The binder covers a mostly β-strand surface of single-stranded DNA-binding protein from Actinomycetota, where exposed aromatic rings lie among arginines and neighbouring loops.

Target sequence: MATQGKVDGDAKLANEVRLIGRISQEPESRELPSGDTIWTFRVVVPRAPAAVRPHQSVDALECVVWSGRLKRFVRTWHAGDVVEVSGQLRRRFYRAGGAAVSRVEVEVSSGRVIRRATSG

Starting minibinder, 75 residues: MMTFEEAKRQIKRDLSEFIPNFTIEVELENGLVILFTVRTPGEPDEYFLAFIENDKVEMYQVPKERFERLVRRLQ

Co-folded model of the target and the binder:
Amino acid sequence: MATQGKVDGDAKLANEVRLIGRISQEPESRELPSGDTIWTFRVVVPRAPAAVRPHQSVDALECVVWSGRLKRFVRTWHAGDVVEVSGQLRRRFYRAGGAAVSRVEVEVSSGRVIRRATSG
Amino acid sequence: MMTFEEAKRQIKRDLSEFIPNFTIEVELENGLVILFTVRTPGEPDEYFLAFIENDKVEMYQVPKERFERLVRRLQ
């Protein structure tokens, strides 16, 4: 289980995310040399009408699953499914277009399917 | 095929765009992955798994507990 925030004086520290959205492409897996797998996918969440801009009507949020316990969920998920995921924000670093990139992604700690795609 | 030394240099280059003052301590590597710690003065250590694929390096920040588990499983 991922560690939640601690109390620091009178403040409650937290790193918690919950998303409900549509999977935009088939989840992909990547196998470690140990035989463990990680799964990655993207959840697309519509913006509230007031936040919609030209060419920006949705937020596309990267997700990663490290736990073998969760892989039986993610293996059955498909593009177009509407899912609920919870987890914590983590950083990912890579190169794209000749430049170093830093992204924030969700490390998923729990999830479920809300609605299956009708023809997926 | 990217070597470990090439991958380590690429990691340092990429992270330096975002982290101004750090050192890297490699815990384990095996040609496909590197497990390493980033030490930044005055900050808690950060833990990473890097994948080496197609002459590219992709790094995932992980919690300390997951890092320790990965080190045990990949030895």
């Amino acid at each position: 289980m991922a560690t939640q925030g601690k109390v620091d004086g009178d403040a409650k520290l937290a790193n918690e995310v919950r998303l409900i959205g549509r999977i935009s492409q088939e989840p992909e897996s990547r196998e470690l040399p140990s035989g463990d797998t990680i799964w990655t996918f993207r959840v697309v969440v519509p913006r509230a009408p007031a936040a919609v801009r030209p060419h920006q009507s949705v937020d596309a949020l990267e997700c990663v699953v490290w736990s073998g316990r969760l892989k039986r969920f993610v293996r059955t998920w498909h593009a177009g499914d509407v899912v609920e995921v919870s987890g914590q924000l983590r950083r990912r670093f890579y190169r794209a277009g000749g430049a170093a990139v830093s992204r924030v992604e969700v490390e998923v700690s729990s999830g479920r399917v809300i609605r299956r795609a009708t023809s997926g | 095929m990217m070597t470990f030394e090439e991958a380590k240099r690429q990691i340092k280059r990429d992270l330096s765009e975002f982290i101004p003052n750090f050192t890297i301590e490699v815990e384990l590597e095996n040609g496909l992955v590197i497990l390493f710690t980033v030490r930044t003065p005055g900050e808690p250590d950060e833990y990473f798994l890097a994948f080496i694929e197609n002459d590219k390096v992709e790094m995932y920040q992980v919690p300390k507990e997951r890092f320790e588990r990965l080190v045990r499983r990949l030895q």

Every structure here, like every gain, loss or tie, is computed rather than measured. Edited residues belong to the binder, and target residues are marked as such.

## Variant 1

Q: L15 rests on target F93, and loop residue P63 on target R90. Is there any binding benefit from L15->M with P63->S?

A: Yes, a predicted benefit, making this the current lead. M15 keeps its contact, while S63 only grazes target R90 and E107. Serine may relax the loop, but neither edit is tested alone.

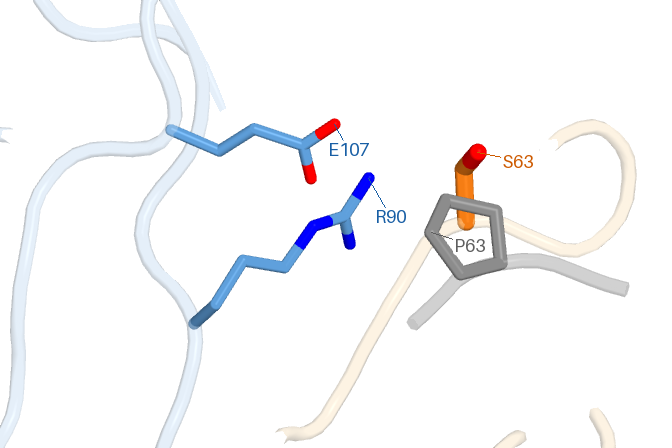
P63->S near target R90 and E107, with the old side chain gray, the new one orange and target residues blue. Only one of the repeated predictions is pictured each time, with dashes for its possible hydrogen bonds; only those that persist from model to model count as bonds in the text.

## Variant 2

Q: Strand residues F48 and M59 touch target F93, while E27 has no steady partner. Should we expect E27->V, F48->Y and M59->S to improve the binder?

A: Yes, improvement is expected, and this becomes the current lead. Y48 still touches target F93, and S59 keeps the backbone hydrogen bond to it. Binder F18 regains contact with that ring, perhaps because serine leaves room.

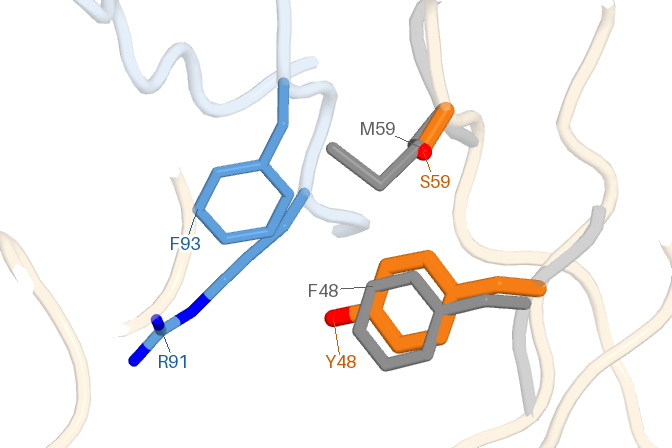
M59->S and F48->Y near target R91 and F93.

## Variant 3

Q: Y60 hydrogen-bonds to target R30 and touches target I38, W66 and R92; binder R66 meets target W66 and E107. Does binding go down after Y60->Q and R66->F?

A: Yes, predicted binding goes down. Q60 hydrogen-bonds to target E105, and F66 touches target L32, D36 and W66. These contacts apparently cannot replace the old ones, including the salt bridge to target E107.

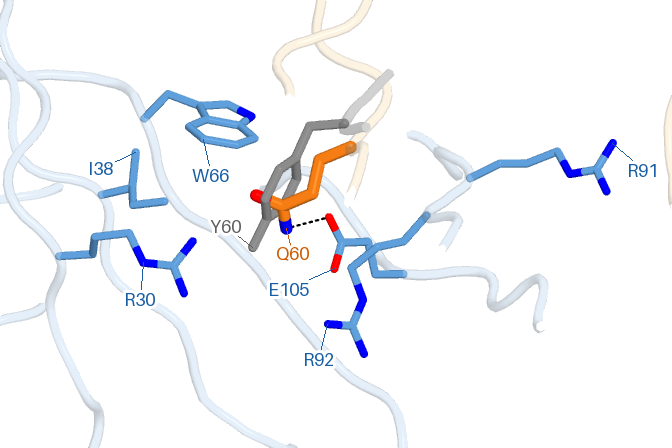
Y60->Q near target R30, I38, W66 and E105.

## Variant 4

Q: L49 lies against target S34 and W66, and L74 grazes target S34. Is it true that L49->Q with L74->A binds more poorly than the current lead?

A: Yes, that is the prediction. Q49 hardly reaches target W66, and A74 has no steady partner. Binder V62 also leaves that tryptophan, suggesting looser packing across the patch.

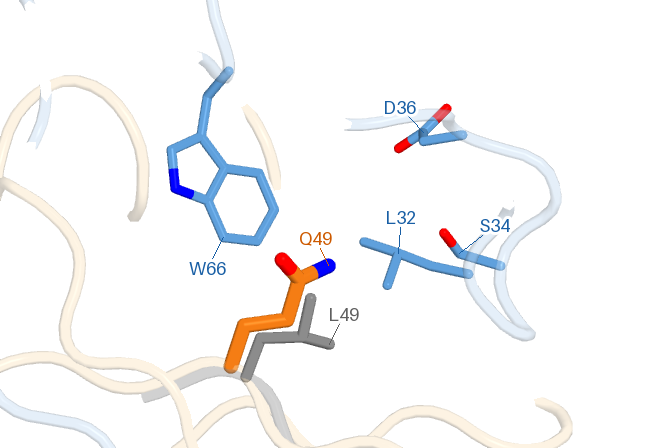
L49->Q near target S34 and W66.

## Variant 5

Q: I19 touches target R91, L49 meets target S34 and W66, and K56 grazes target R95. Do I19->V, L49->P and K56->E make the design bind less well?

A: No, it is predicted to bind about as well, and the current lead stays. All three new residues merely brush the target, so leucine at 49 seems replaceable, surprisingly even by proline within a strand.

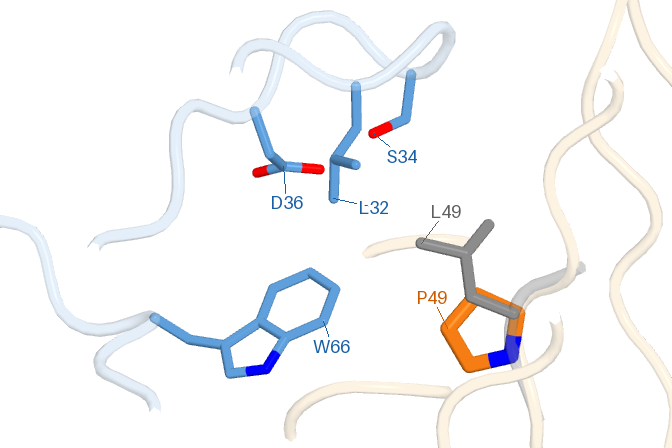
L49->P near target S34 and W66.

## Variant 6

Q: E17 grazes target A100, while S59 and Q61 pair with the backbone of target F93 and R91. E17->Q, S59->Y and Q61->W would impair recognition: true?

A: True, modelled recognition suffers greatly. Q17 and Y59 add packing, but W61 loses the hydrogen bonds to target R91. Bulky rings probably disturb the pairing of binder and target strands.

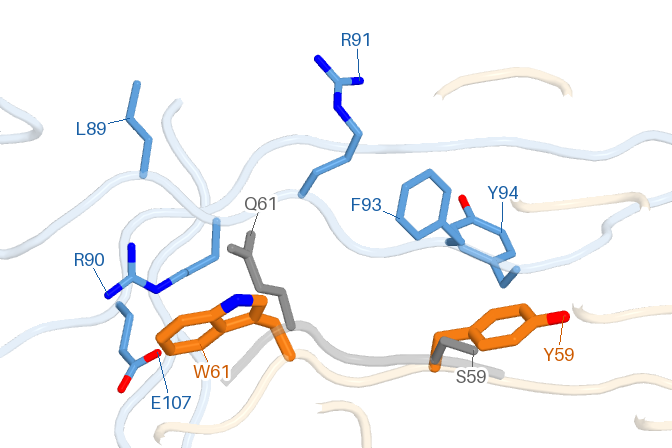
Q61->W and S59->Y near target R90, R91 and F93.

## Variant 7

Q: L32 touches target P33, Q61 meets target R90 and R91, and L74 grazes target S34. Is anything gained from L32->A, Q61->V and L74->A?

A: Nothing; they are a large predicted liability. A32 keeps its contact and A74 loses its own. V61 preserves backbone pairing but lacks glutamine's side-chain hydrogen bond to target R91, a plausible contributor.

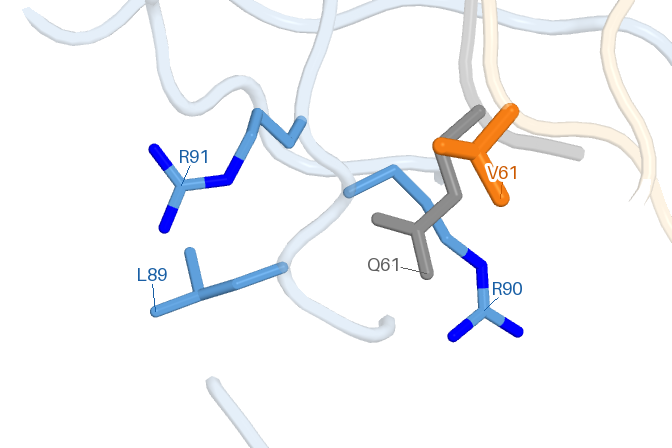
Q61->V near target R90 and R91.

## Variant 8

Q: L49, Y60 and R66 surround target W66, with Y60 also bonding to target R30 and R66 to target E107. Should L49->Y, Y60->F and R66->Q improve the binder?

A: No, expect a decline. Y49 gains hydrogen bonds to target S34, but F60 loses its hydrogen bond and Q66 its salt bridge. Those losses may outweigh the gain.

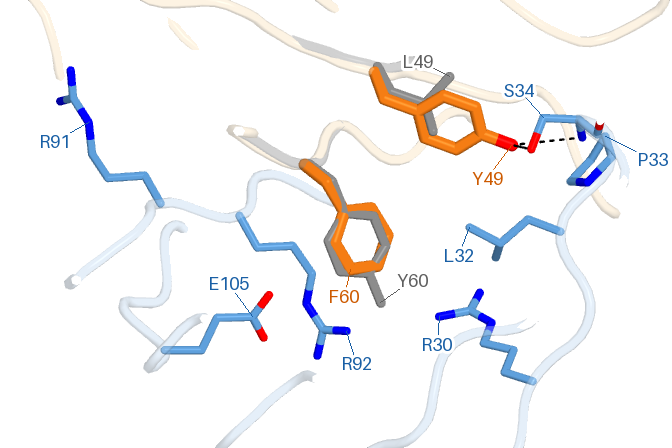
Y60->F and L49->Y near target R30, S34 and R92.

## Variant 9

Q: E53 forms a salt bridge with target R30, V62 touches target W66, and L74 grazes target S34. Does binding fall after E53->L, V62->E and L74->M?

A: Yes, computed binding falls steeply. L53 and M74 settle against target P33 and S34, but the bridge disappears and E62 sits near target E107. Lost attraction and added repulsion probably both hurt.

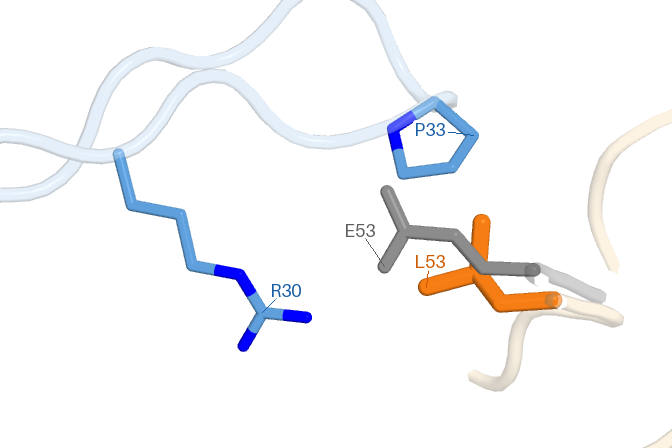
E53->L near target R30 and P33.

## Variant 10

Q: In the first helix, D14 pairs with target R95 and M15 touches target F93; V62 meets target W66. Is it fair to think D14->A, M15->F and V62->F weaken binding?

A: Yes, predicted binding is far poorer. No reliable arrangement of the complex emerges, so contacts cannot explain the loss.

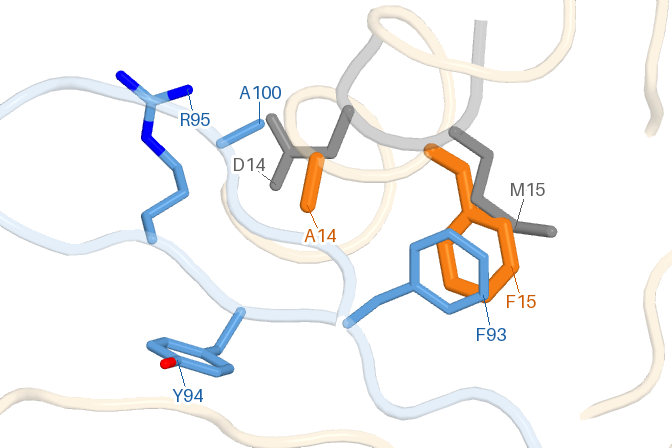
D14->A and M15->F near target F93 and R95.

## Variant 11

Q: Salt bridges link E53 to target R30, E58 to target R30 and R92, and R73 to target D36. Does the E53->M, E58->L and R73->H variant bind less well?

A: Yes, far less well in the prediction. M53 touches target R30 and P33, L58 skims the surface, and H73 has no steady partner. All these bridges vanish, suggesting that packing cannot substitute for complementary charge here.

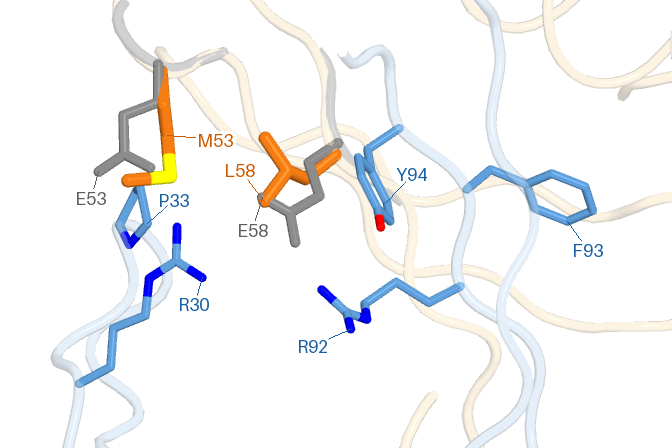
E58->L and E53->M near target R30 and R92.

## Variant 12

Q: F36 has no steady target contact, Y60 meets target R30, I38, W66 and R92, and L74 grazes target S34. F36->A, Y60->L and L74->F would impair recognition: true?

A: Not true; predicted recognition improves, and this becomes the current lead. L60 still touches target W66 and R92, while F74 rests on target S34. The tyrosine's hydrogen bond seems dispensable, though no single edit can take the credit.

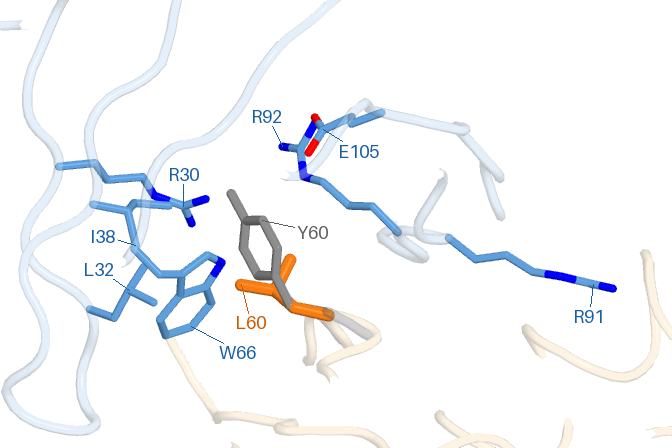
Y60->L near target R30, W66 and R92.

## Variant 13

Q: L49 and V62 touch target W66, and S63 grazes target R90 and E107. Is there any benefit from L49->A, V62->W and S63->N?

A: None; the predicted cost is large. N63 changes little and W62 touches target W66, but A49 and binder L60 lose that ring. The larger residue at 62 may crowd the patch.

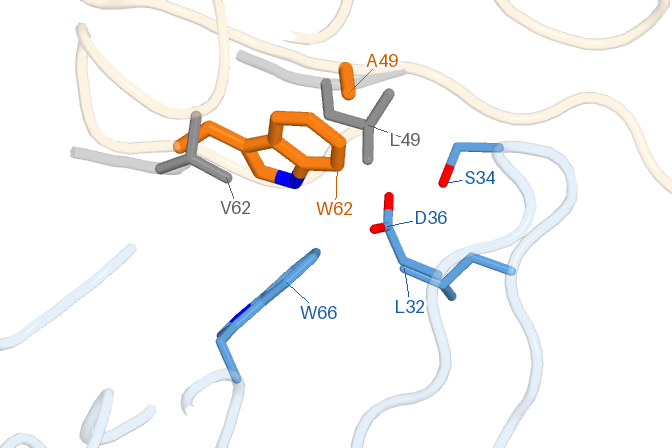
V62->W and L49->A near target S34 and W66.

## Variant 14

Q: L32 and F74 touch target P33 and S34, and E46 forms a salt bridge with target R91. Should we expect improvement from L32->M, E46->K and F74->N?

A: No, expect no meaningful change, so the current lead stays. M32 brushes target P33, while K46 and N74 have no steady partners. The lost contacts appear to be secondary.

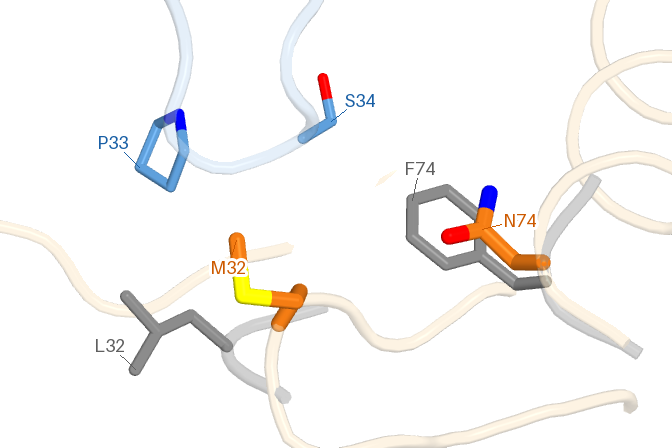
L32->M and F74->N near target P33 and S34.

## Variant 15

Q: L49 touches target S34 and W66, E58 bridges target R30 and R92, and S59 pairs with target F93. Does binding drop after L49->K, E58->Q and S59->W?

A: Yes, predicted binding drops sharply. The binder cannot be placed with confidence, so blaming the altered charge or added bulk remains a guess.

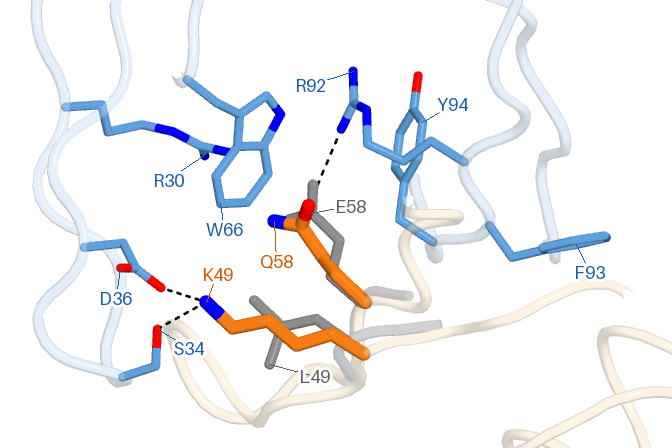
E58->Q and L49->K near target R30, W66 and R92.

## Variant 16

Q: F18 nestles against target F93 and A100 to S102, E58 bridges target R30 and R92, and R73 pairs with target D36. Is it true that F18->W, E58->R and R73->P weaken binding?

A: Yes, modelled binding is much weaker. W18 keeps most contacts and hydrogen-bonds to target A100, but R58 faces the arginines and probably repels them. P73 loses its salt bridge and may distort the second helix.

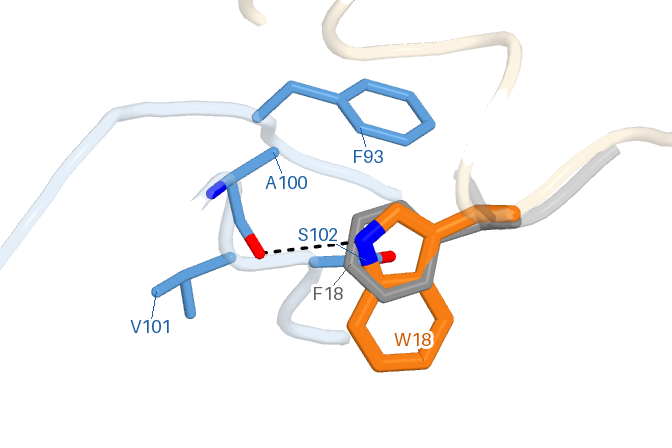
F18->W near target F93, A100, V101 and S102.

## Variant 17

Q: L32 touches target P33, while K56 and L70 graze target R95 and D36. Does the L32->A, K56->E and L70->M variant bind less well?

A: Yes, it is predicted to bind far less well. M70 reaches target W66 and E56 changes little, but A32 loses its contact, and binder Q10 and D14 stop packing against target R95. The first helix may shift, for reasons the contacts leave unclear.

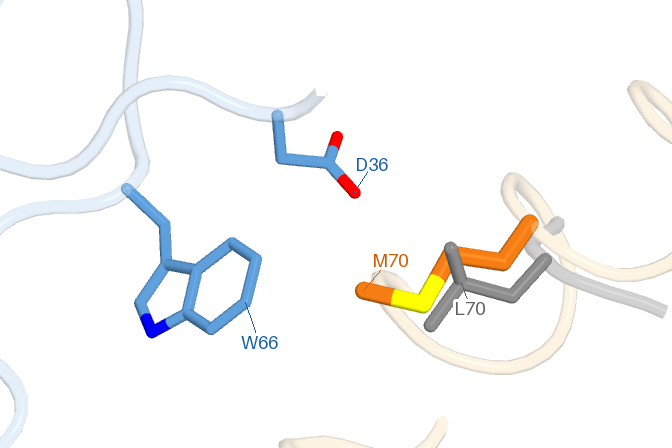
L70->M near target D36 and W66.

## Variant 18

Q: L49 touches target S34 and W66, and E58 bridges target R30 and R92. L49->A with E58->Y would impair recognition: true?

A: True, predicted recognition declines. A49 loses its contacts, and Y58 hydrogen-bonds to target R30, probably only a partial substitute for the salt bridges.

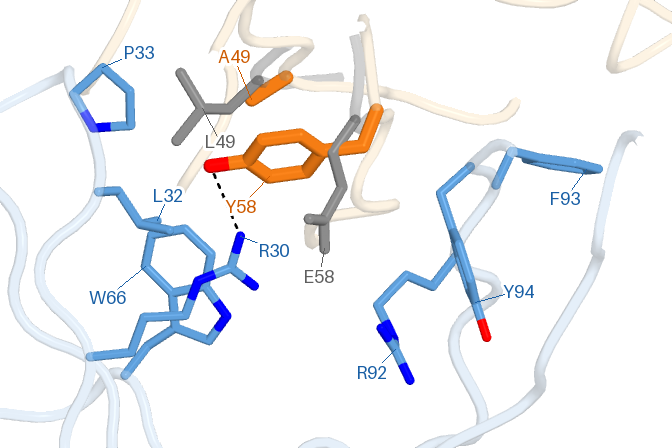
E58->Y and L49->A near target R30, W66 and R92.

## The resulting design

Variant 12 is the best overall, predicted to be far better than the start. It carries L15->M, E27->V, F36->A, F48->Y, M59->S, Y60->L, P63->S and L74->F.

Final sequence: MMTFEEAKRQIKRDMSEFIPNFTIEVVLENGLVILATVRTPGEPDEYYLAFIENDKVESLQVSKERFERLVRRFQ

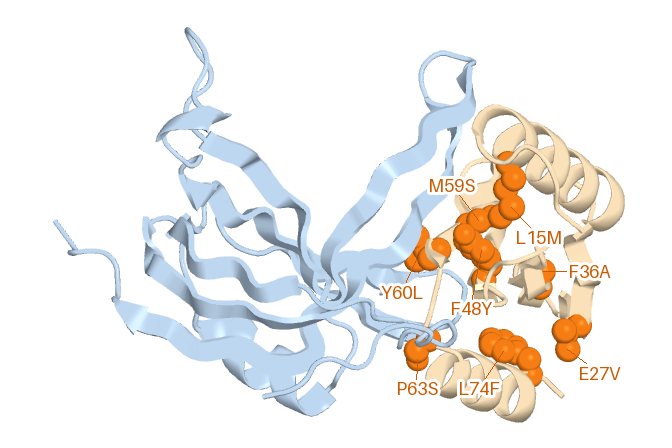
The final complex, with the target pale blue, the binder pale orange and side chains that differ from the start as orange spheres.

Because edits come in groups, preferences at single positions are inferences. The predictions favor a binder strand paired with target R91 to F93, with a small residue at 59 and glutamine at 61. They favor nonpolar or aromatic cover for the exposed rings: binder M15, F18 and Y48 on target F93, and moderately sized L60 and V62 on target W66. Binder positions 49 and 74 seem more negotiable.

They also favor matching charges: acidic D14, E53 and E58 facing target arginines, and R66 and R73 facing target E107 and D36. The changes to avoid are neutralizing or reversing those charges, placing an acid near target E107, shrinking binder L32 to alanine, and putting bulky rings at binder positions 59, 61 or 62.